# Mutating a minibinder against bacterial O-linked GlcNAc transferase

Target sequence: MTVRVLQQYVFDAEKAFERQEWLEGKDLLHEALEMEPVYAKAHNHLGWLHLYYIVDFKLAEMHLKLALKYAPDYHAPYMHMAQLLFDMGKWQKLEQLLNKAMHVAGVQRSFIYNDLGRLYEVQGEYSKAIDHYKLAARHTLDNQEIDGIRGNIKRTRKKRWMLFW

Starting binder: MSEFSPSISSSSLERIIAAMRAYQQARNEEEAQEALEELRELFREEGVEDIEELLFAVRYFLDQGRSPETVVRVLLGPE

Co-folded model of the target and the binder:
Amino acid sequence: MTVRVLQQYVFDAEKAFERQEWLEGKDLLHEALEMEPVYAKAHNHLGWLHLYYIVDFKLAEMHLKLALKYAPDYHAPYMHMAQLLFDMGKWQKLEQLLNKAMHVAGVQRSFIYNDLGRLYEVQGEYSKAIDHYKLAARHTLDNQEIDGIRGNIKRTRKKRWMLFW
Amino acid sequence: MSEFSPSISSSSLERIIAAMRAYQQARNEEEAQEALEELRELFREEGVEDIEELLFAVRYFLDQGRSPETVVRVLLGPE
């Protein structure tokens, strides 16, 4: 069993997803896992699929945890797990994940700081959230990302101001 | 976040594999539930933090037809 065969299954699954053939892509990822049950990229993609398209949060979490277990330096599962934990309201686990992700070279600091900002905002710690959103903006050159972060700051400043009433 | 990396003693591993095999060979729901309860107790003895999460993953792979040895490798992480 070679890495090239596993890579081909994942490539074909990605192409199926581009065509919105969700079940075809899912089956291809499971074929990769038949050959190598710990193949982190296949687990990552199944986690992503069950987070957004064939929604099943228990399956998404299981696959993303396996992706993180077998490829702790792989960046994509951190981003998907963060979104999953946020959607599930698991704030303590989300903070732990984001702190761990700070030490993973492929995970962008702008992502981590923005999600910490969102975490602190939902907890009502508005000044701390704004500080983290500002850090996020300093770590990206993507204008669309910056615009989204600015929206987060504006919303959070409004919420903080409302505390004075 | 490494909830699929529990420290399992070698003395418990044989019993875990046997219970996984019993689950796959169950002839009815009662036998399947007995095997799952044995697994639950073994994981409790080993101090597994989130037993129901681990059981969910174990059932998922066993229902796919994966061997108990593969499930142990994937979820429990041989040292």
């Amino acid at each position: 069993m070679t890495v090239r065969v596993l890579q081909q299954y994942v490539f074909d699954a990605e192409k199926a997803f581009e065509r919105q053939e969700w079940l075809e892509g899912k089956d291809l990822l499971h074929e990769a896992l038949e050959m190598e049950p710990v193949y982190a990229k296949a687990h990552n993609h199944l986690g992503w699929l069950h987070l957004y398209y064939i929604v099943d949060f228990k399956l998404a979490e299981m696959h993303l945890k396996l992706a993180l277990k077998y490829a702790p330096d792989y960046h994509a599962p951190y981003m998907h797990m963060a979104q999953l934990l946020f959607d599930m309201g698991k704030w303590q686990k989300l903070e732990q994940l984001l702190n761990k992700a700070m030490h993973v070279a492929g995970v962008q600091r702008s992502f981590i700081y923005n999600d910490l900002g969102r975490l602190y905002e939902v907890q009502g710690e508005y000044s701390k959230a704004i500080d983290h959103y500002k850090l996020a903006a300093r770590h990206t050159l993507d204008n669309q990302e910056i615009d989204g972060i600015r929206g987060n700051i504006k919303r959070t400043r409004k919420k903080r101001w409302m505390l004075f009433w | 976040m490494s909830e699929f990396s529990p420290s399992i003693s070698s003395s418990s591993l044989e019993r875990i594999i046997a219970a996984m095999r019993a689950y796959q060979q169950a002839r009815n729901e009662e036998e399947a539930q007995e095997a799952l309860e044995e697994l639950r107790e073994l994981f409790r003895e080993e101090g597994v933090e989130d037993i129901e999460e681990l059981l969910f993953a174990v059932r998922y792979f066993l229902d796919q037809g994966r061997s108990p040895e593969t499930v142990v490798r994937v979820l429990l992480g041989p040292e």

All structures and binding outcomes here are computed, not measured.

## Round 1: S2->I

Mutation S2->I leaves predicted binding unchanged relative to the template, the best design so far and here the starting binder. Serine makes no stable contact, while isoleucine rests against target L97. This extra hydrophobic contact brings no clear gain, so S2 stays.

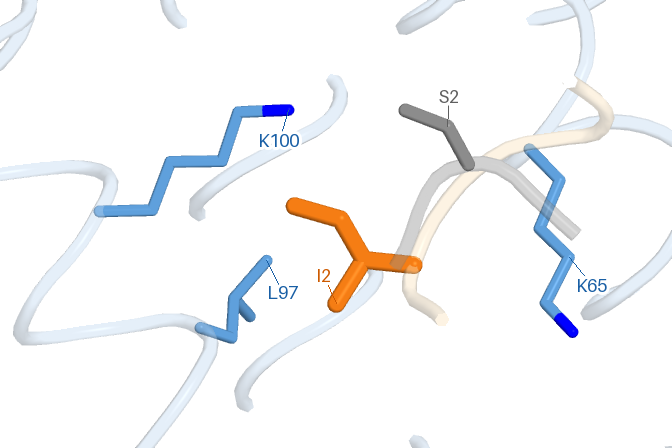
S2->I near target K65, L97 and K100, with the old binder overlaid on the new pose, the old side chain gray, the new one orange and target residues blue. These views use one predicted model apiece and draw its polar contacts as dashes; the text goes by what most predictions agree on, which may be fewer bonds.

## Round 2: F56->W, A57->T, R73->Y

If we introduce F56->W, A57->T and R73->Y, we see looser predicted binding. In helix 3, W56 adds target M62 to its contacts with K58 and L59, and T57 still meets M62. In helix 4, Y73 trades a salt bridge with target E36 for contact with V38. Binder E53 and L75 also lose packing. No single mutation can be blamed, and all are dropped.

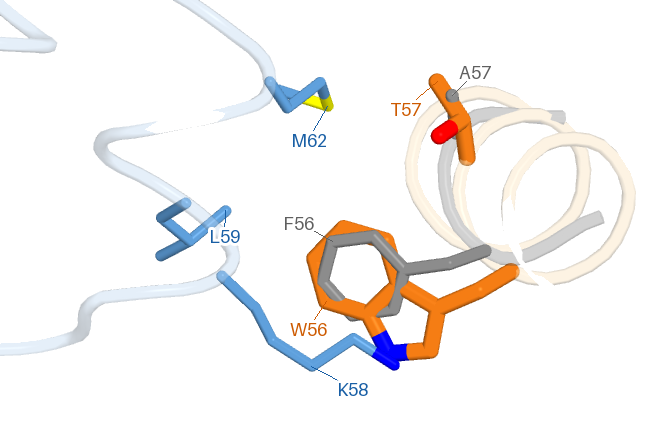
F56->W and A57->T beside target K58, L59 and M62.

## Round 3: F61->Y

With F61->Y in place, the binder is predicted to underperform the template. Both rings lie against target M62 and L66, so the contacts alone do not explain the loss. The added hydroxyl may be costly to bury among nonpolar side chains. F61 stays.

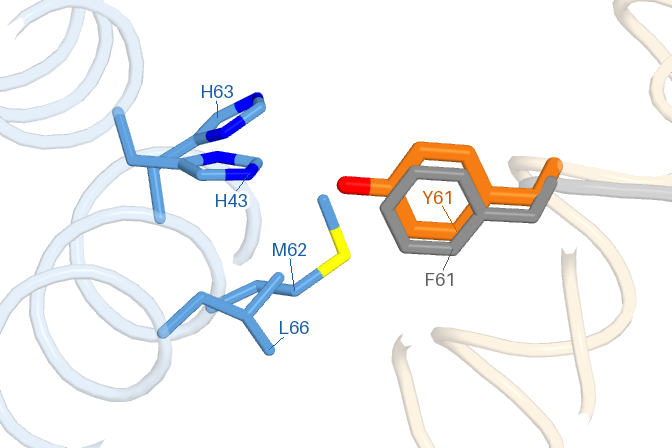
F61->Y among target H43, M62, H63 and L66.

## Round 4: S67->A

The modelled grip of the S67->A variant neither tightens nor loosens. Neither side chain at this loop position holds the target. A hydrogen bond appears between binder S5 and target K69, but the mutation is not kept.

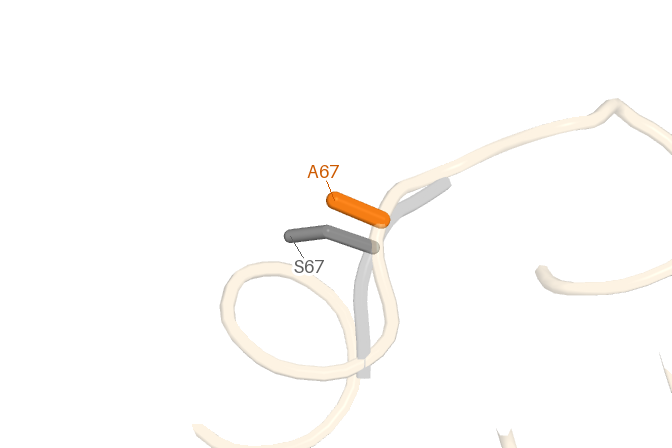
S67->A, with no target residue close enough to draw.

## Round 5: S5->Y, Y60->W, T70->W

The predicted binding outlook for S5->Y, Y60->W and T70->W is strongly negative. Position 5 moves from grazing target K69 to contacting L66, W60 adds H30 and H63 to L59 and M62, and W70 stays against P37.

However, hydrogen bonds from binder F4 to target K69 and from binder R66 to the target L33 backbone disappear. The combined bulk may shift the binder out of its fit. The set is discarded.

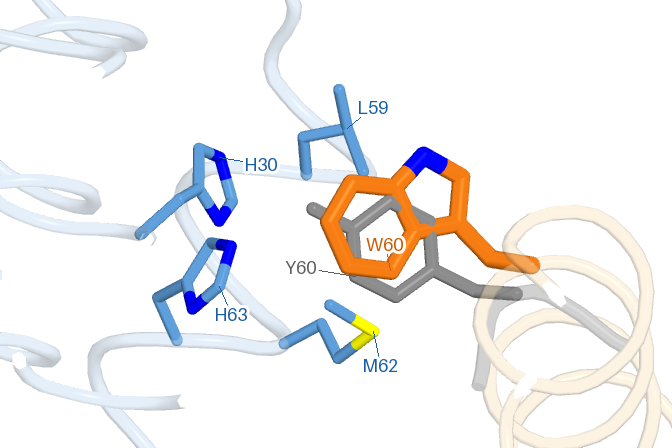
Y60->W beside target H30, L59, M62 and H63.

## Round 6: F56->E

F56->E makes predicted binding weaker. The phenylalanine lies against target K58 and L59, whereas glutamate offers only a salt bridge to K58. An exposed charge pair probably cannot repay the lost hydrophobic cover, so F56 stays.

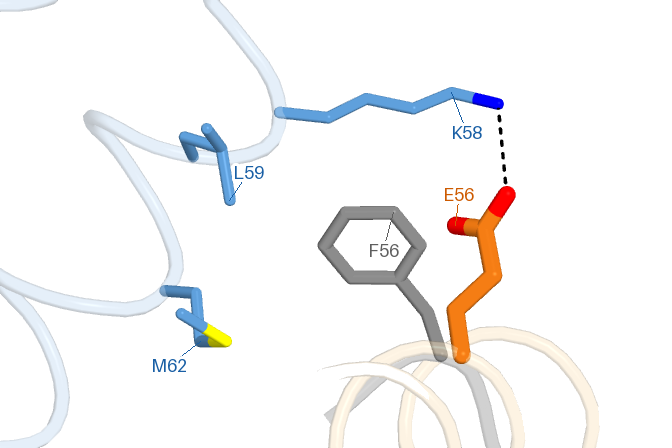
F56->E beside target K58, L59 and M62.

## Round 7: E3->Q, L76->F, E79->P

Together, E3->Q, L76->F and E79->P improve predicted binding over the template. Position 3 exchanges salt bridges with target K65 and K93 for a hydrogen bond and packing with K65. Position 76 only brushes target K69, before and after. At the C-terminus, P79 settles against K69, where glutamate had no lasting contact.

Elsewhere, binder R66 gains a salt bridge to target E34, and binder L75 loses contact with target L66. The credit cannot be divided, and all three mutations enter the template.

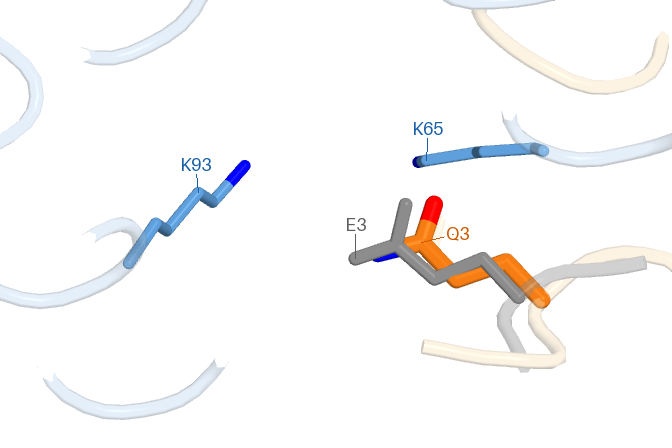
E3->Q beside target K65 and K93.

## Round 8: P79->A

If we introduce P79->A, predicted binding holds steady. Alanine touches target K69 as proline does, suggesting that the ring itself is not essential. The template keeps P79.

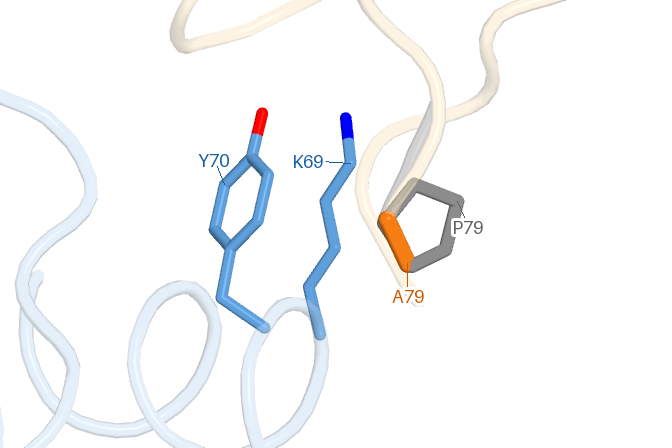
P79->A beside target K69 and Y70.

## Round 9: R66->F

With R66->F in place, the binder is predicted to outbind the template. The loop arginine gives up its hydrogen bond to the target L33 backbone and its salt bridge to E34, and phenylalanine lies across L33, E34 and P37. Nearby, binder Y60 gains hydrogen bonds to target H30 and H63, and binder F56 reaches M62.

A broad nonpolar ring seems to suit this patch better than a flexible charge, and may help seat helix 3. F66 joins the template.

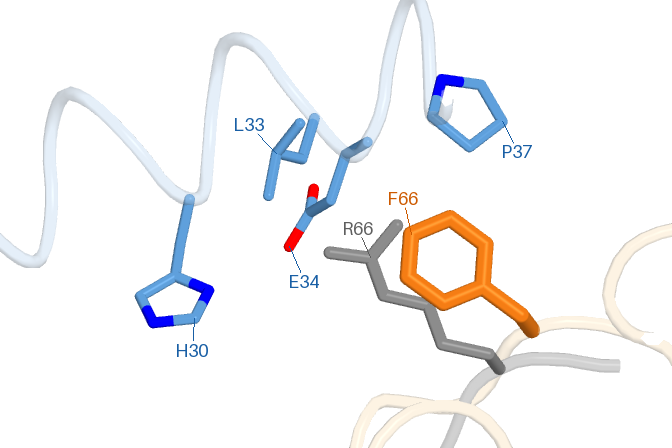
R66->F beside target H30, L33, E34 and P37.

## Round 10: A57->P

The modelled grip of the A57->P variant loosens. Both residues touch target M62, so the cause may lie within the binder: proline lacks the amide hydrogen needed for helical hydrogen bonding and could strain helix 3. A57 stays.

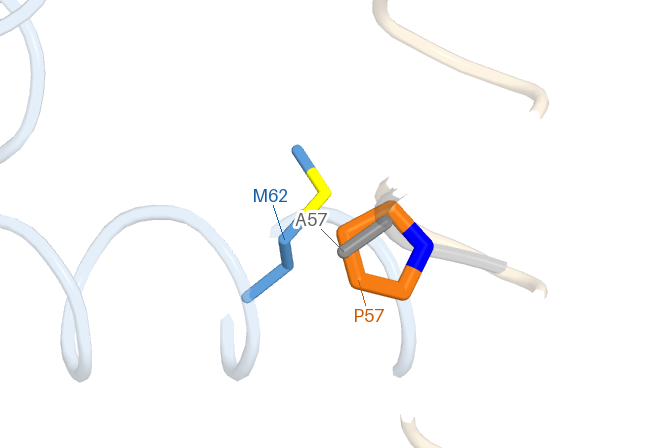
A57->P beside target M62.

## Round 11: S2->I

On the current template, the predicted outlook for S2->I is neutral. Isoleucine again reaches target L97. Binder M1 gains a backbone hydrogen bond with target K65 and binder Q3 meets K69, while binder F61 loses contact with target H43. With no clear net benefit, S2 remains.

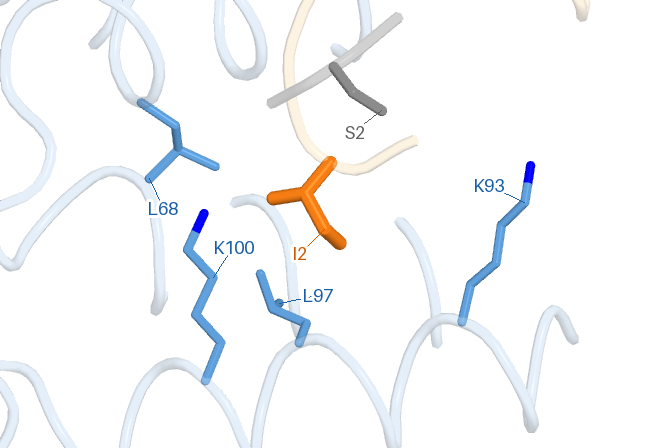
S2->I near target L68, K93, L97 and K100, with the old binder overlaid on the new pose.

## Round 12: F66->L

F66->L makes predicted binding weaker. Leucine touches target H30 instead of spanning L33, E34 and P37, and binder Y60 loses its hold on target H63. New contacts, including hydrogen bonds from binder S67 to target E34, do not compensate. Hydrophobicity alone seems insufficient here, and the ring's size and flat shape probably matter. F66 stays.

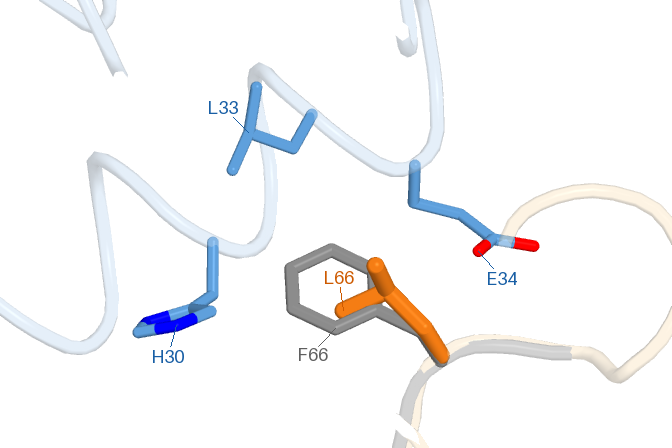
F66->L near target H30, L33 and E34, with the old binder overlaid on the new pose.

## Round 13: G77->E

Mutation G77->E improves predicted binding relative to the template. This loop position keeps its backbone hydrogen bond with target K69, while binder Q3 gains contact with K69 and binder P79 with target Y70. No new salt bridge appears. Replacing flexible glycine may steady the tail, and a negative charge may suit the nearby lysine. E77 is carried forward.

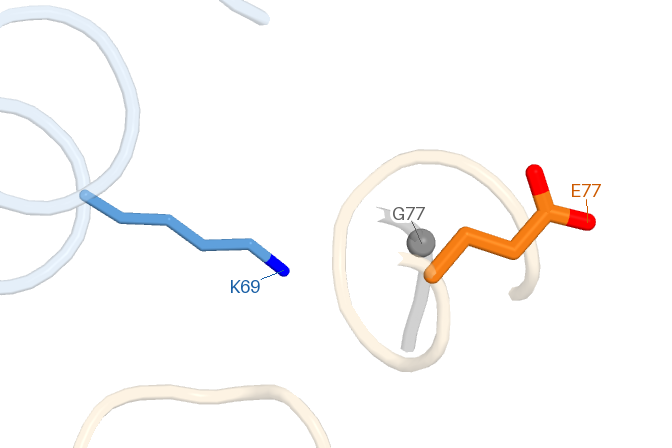
G77->E beside target K69.

## Round 14: Q3->T

If we introduce Q3->T, predicted binding stays about level. Threonine preserves glutamine's contact with target K69, although binder S5 loses its hydrogen bond to that lysine. Either neutral polar residue seems acceptable, and Q3 stays.

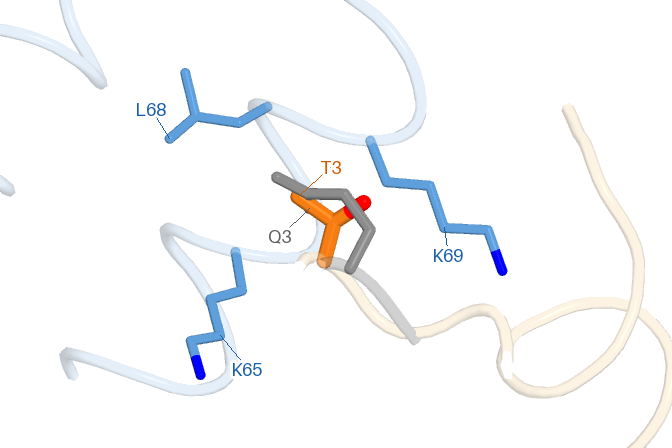
Q3->T beside target K65, L68 and K69.

## Round 15: E53->R

With E53->R in place, the binder is predicted to fall far behind the template. In helix 3, glutamate forms a salt bridge with target K65 despite sitting near the like-charged target E61. Arginine pairs with E61 instead, but brings positive charge close to target K65, K90 and K93. Binder Q3 also loses contact with K69. Repulsion from this lysine cluster likely outweighs the new pairing, so E53 stays.

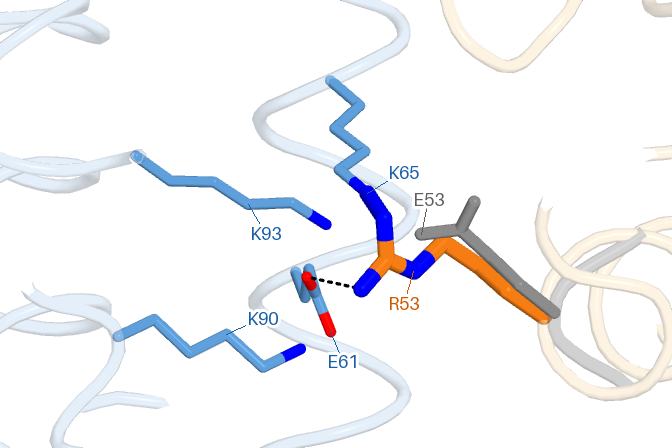
E53->R among target E61, K65, K90 and K93.

## Round 16: Q24->A

The modelled grip of the Q24->A variant is essentially unchanged. This helix 1 position makes no stable target contact with either side chain, and Q24 is retained.

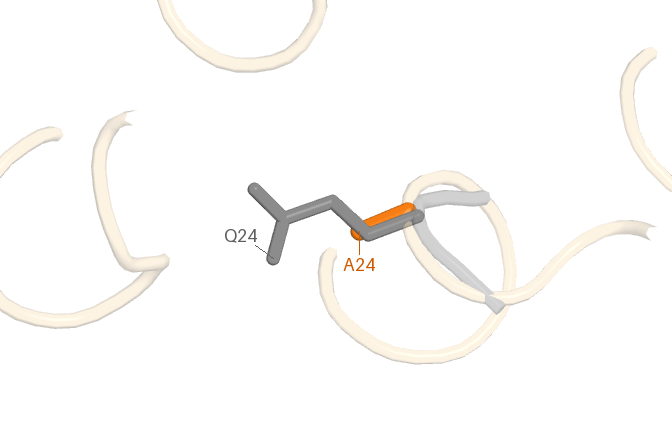
Q24->A, with no target residue close enough to draw.

## The final design

The best design is the round 13 template, carrying E3->Q, R66->F, L76->F, G77->E and E79->P. Its interface is modelled with confidence, and it is predicted to bind far better than the starting binder.

Final sequence: MSQFSPSISSSSLERIIAAMRAYQQARNEEEAQEALEELRELFREEGVEDIEELLFAVRYFLDQGFSPETVVRVLFEPP

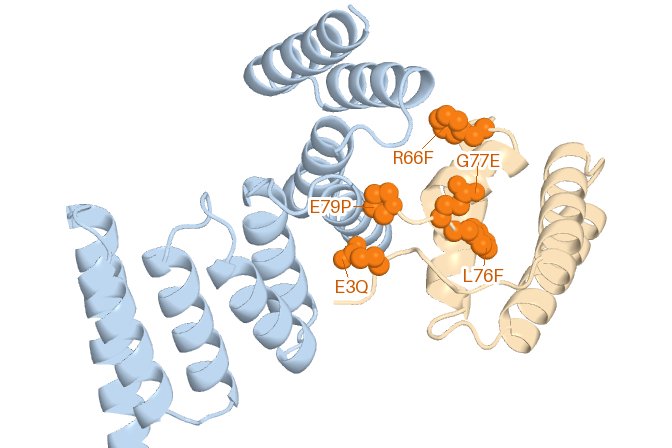
The final complex, with the target pale blue, the binder pale orange and side chains that differ from the start as orange spheres.

## What this target wants from a binder

The predictions favor nonpolar cover over target L59, M62 and L66, supplied by binder F4, F56, A57, Y60, F61 and L75. Phenylalanine is preferred to glutamate at 56 and to tyrosine at 61, and alanine to proline at 57. Binder Y60 also hydrogen bonds to target H30 and H63. Over target L33, E34 and P37, binder position 66 does better with phenylalanine than with arginine or leucine.

Target K69 gathers backbone hydrogen bonds from binder positions 4, 74, 75 and 77, with glutamate favored over glycine at 77. Binder position 53 is best left acidic, facing target K65. Positions 2, 3, 24, 67 and 79 tolerate the single substitutions tried.

The predictions argue against positive charge near the target's lysine cluster, proline within helix 3, and adding several bulky aromatics at once, even when they create new contacts.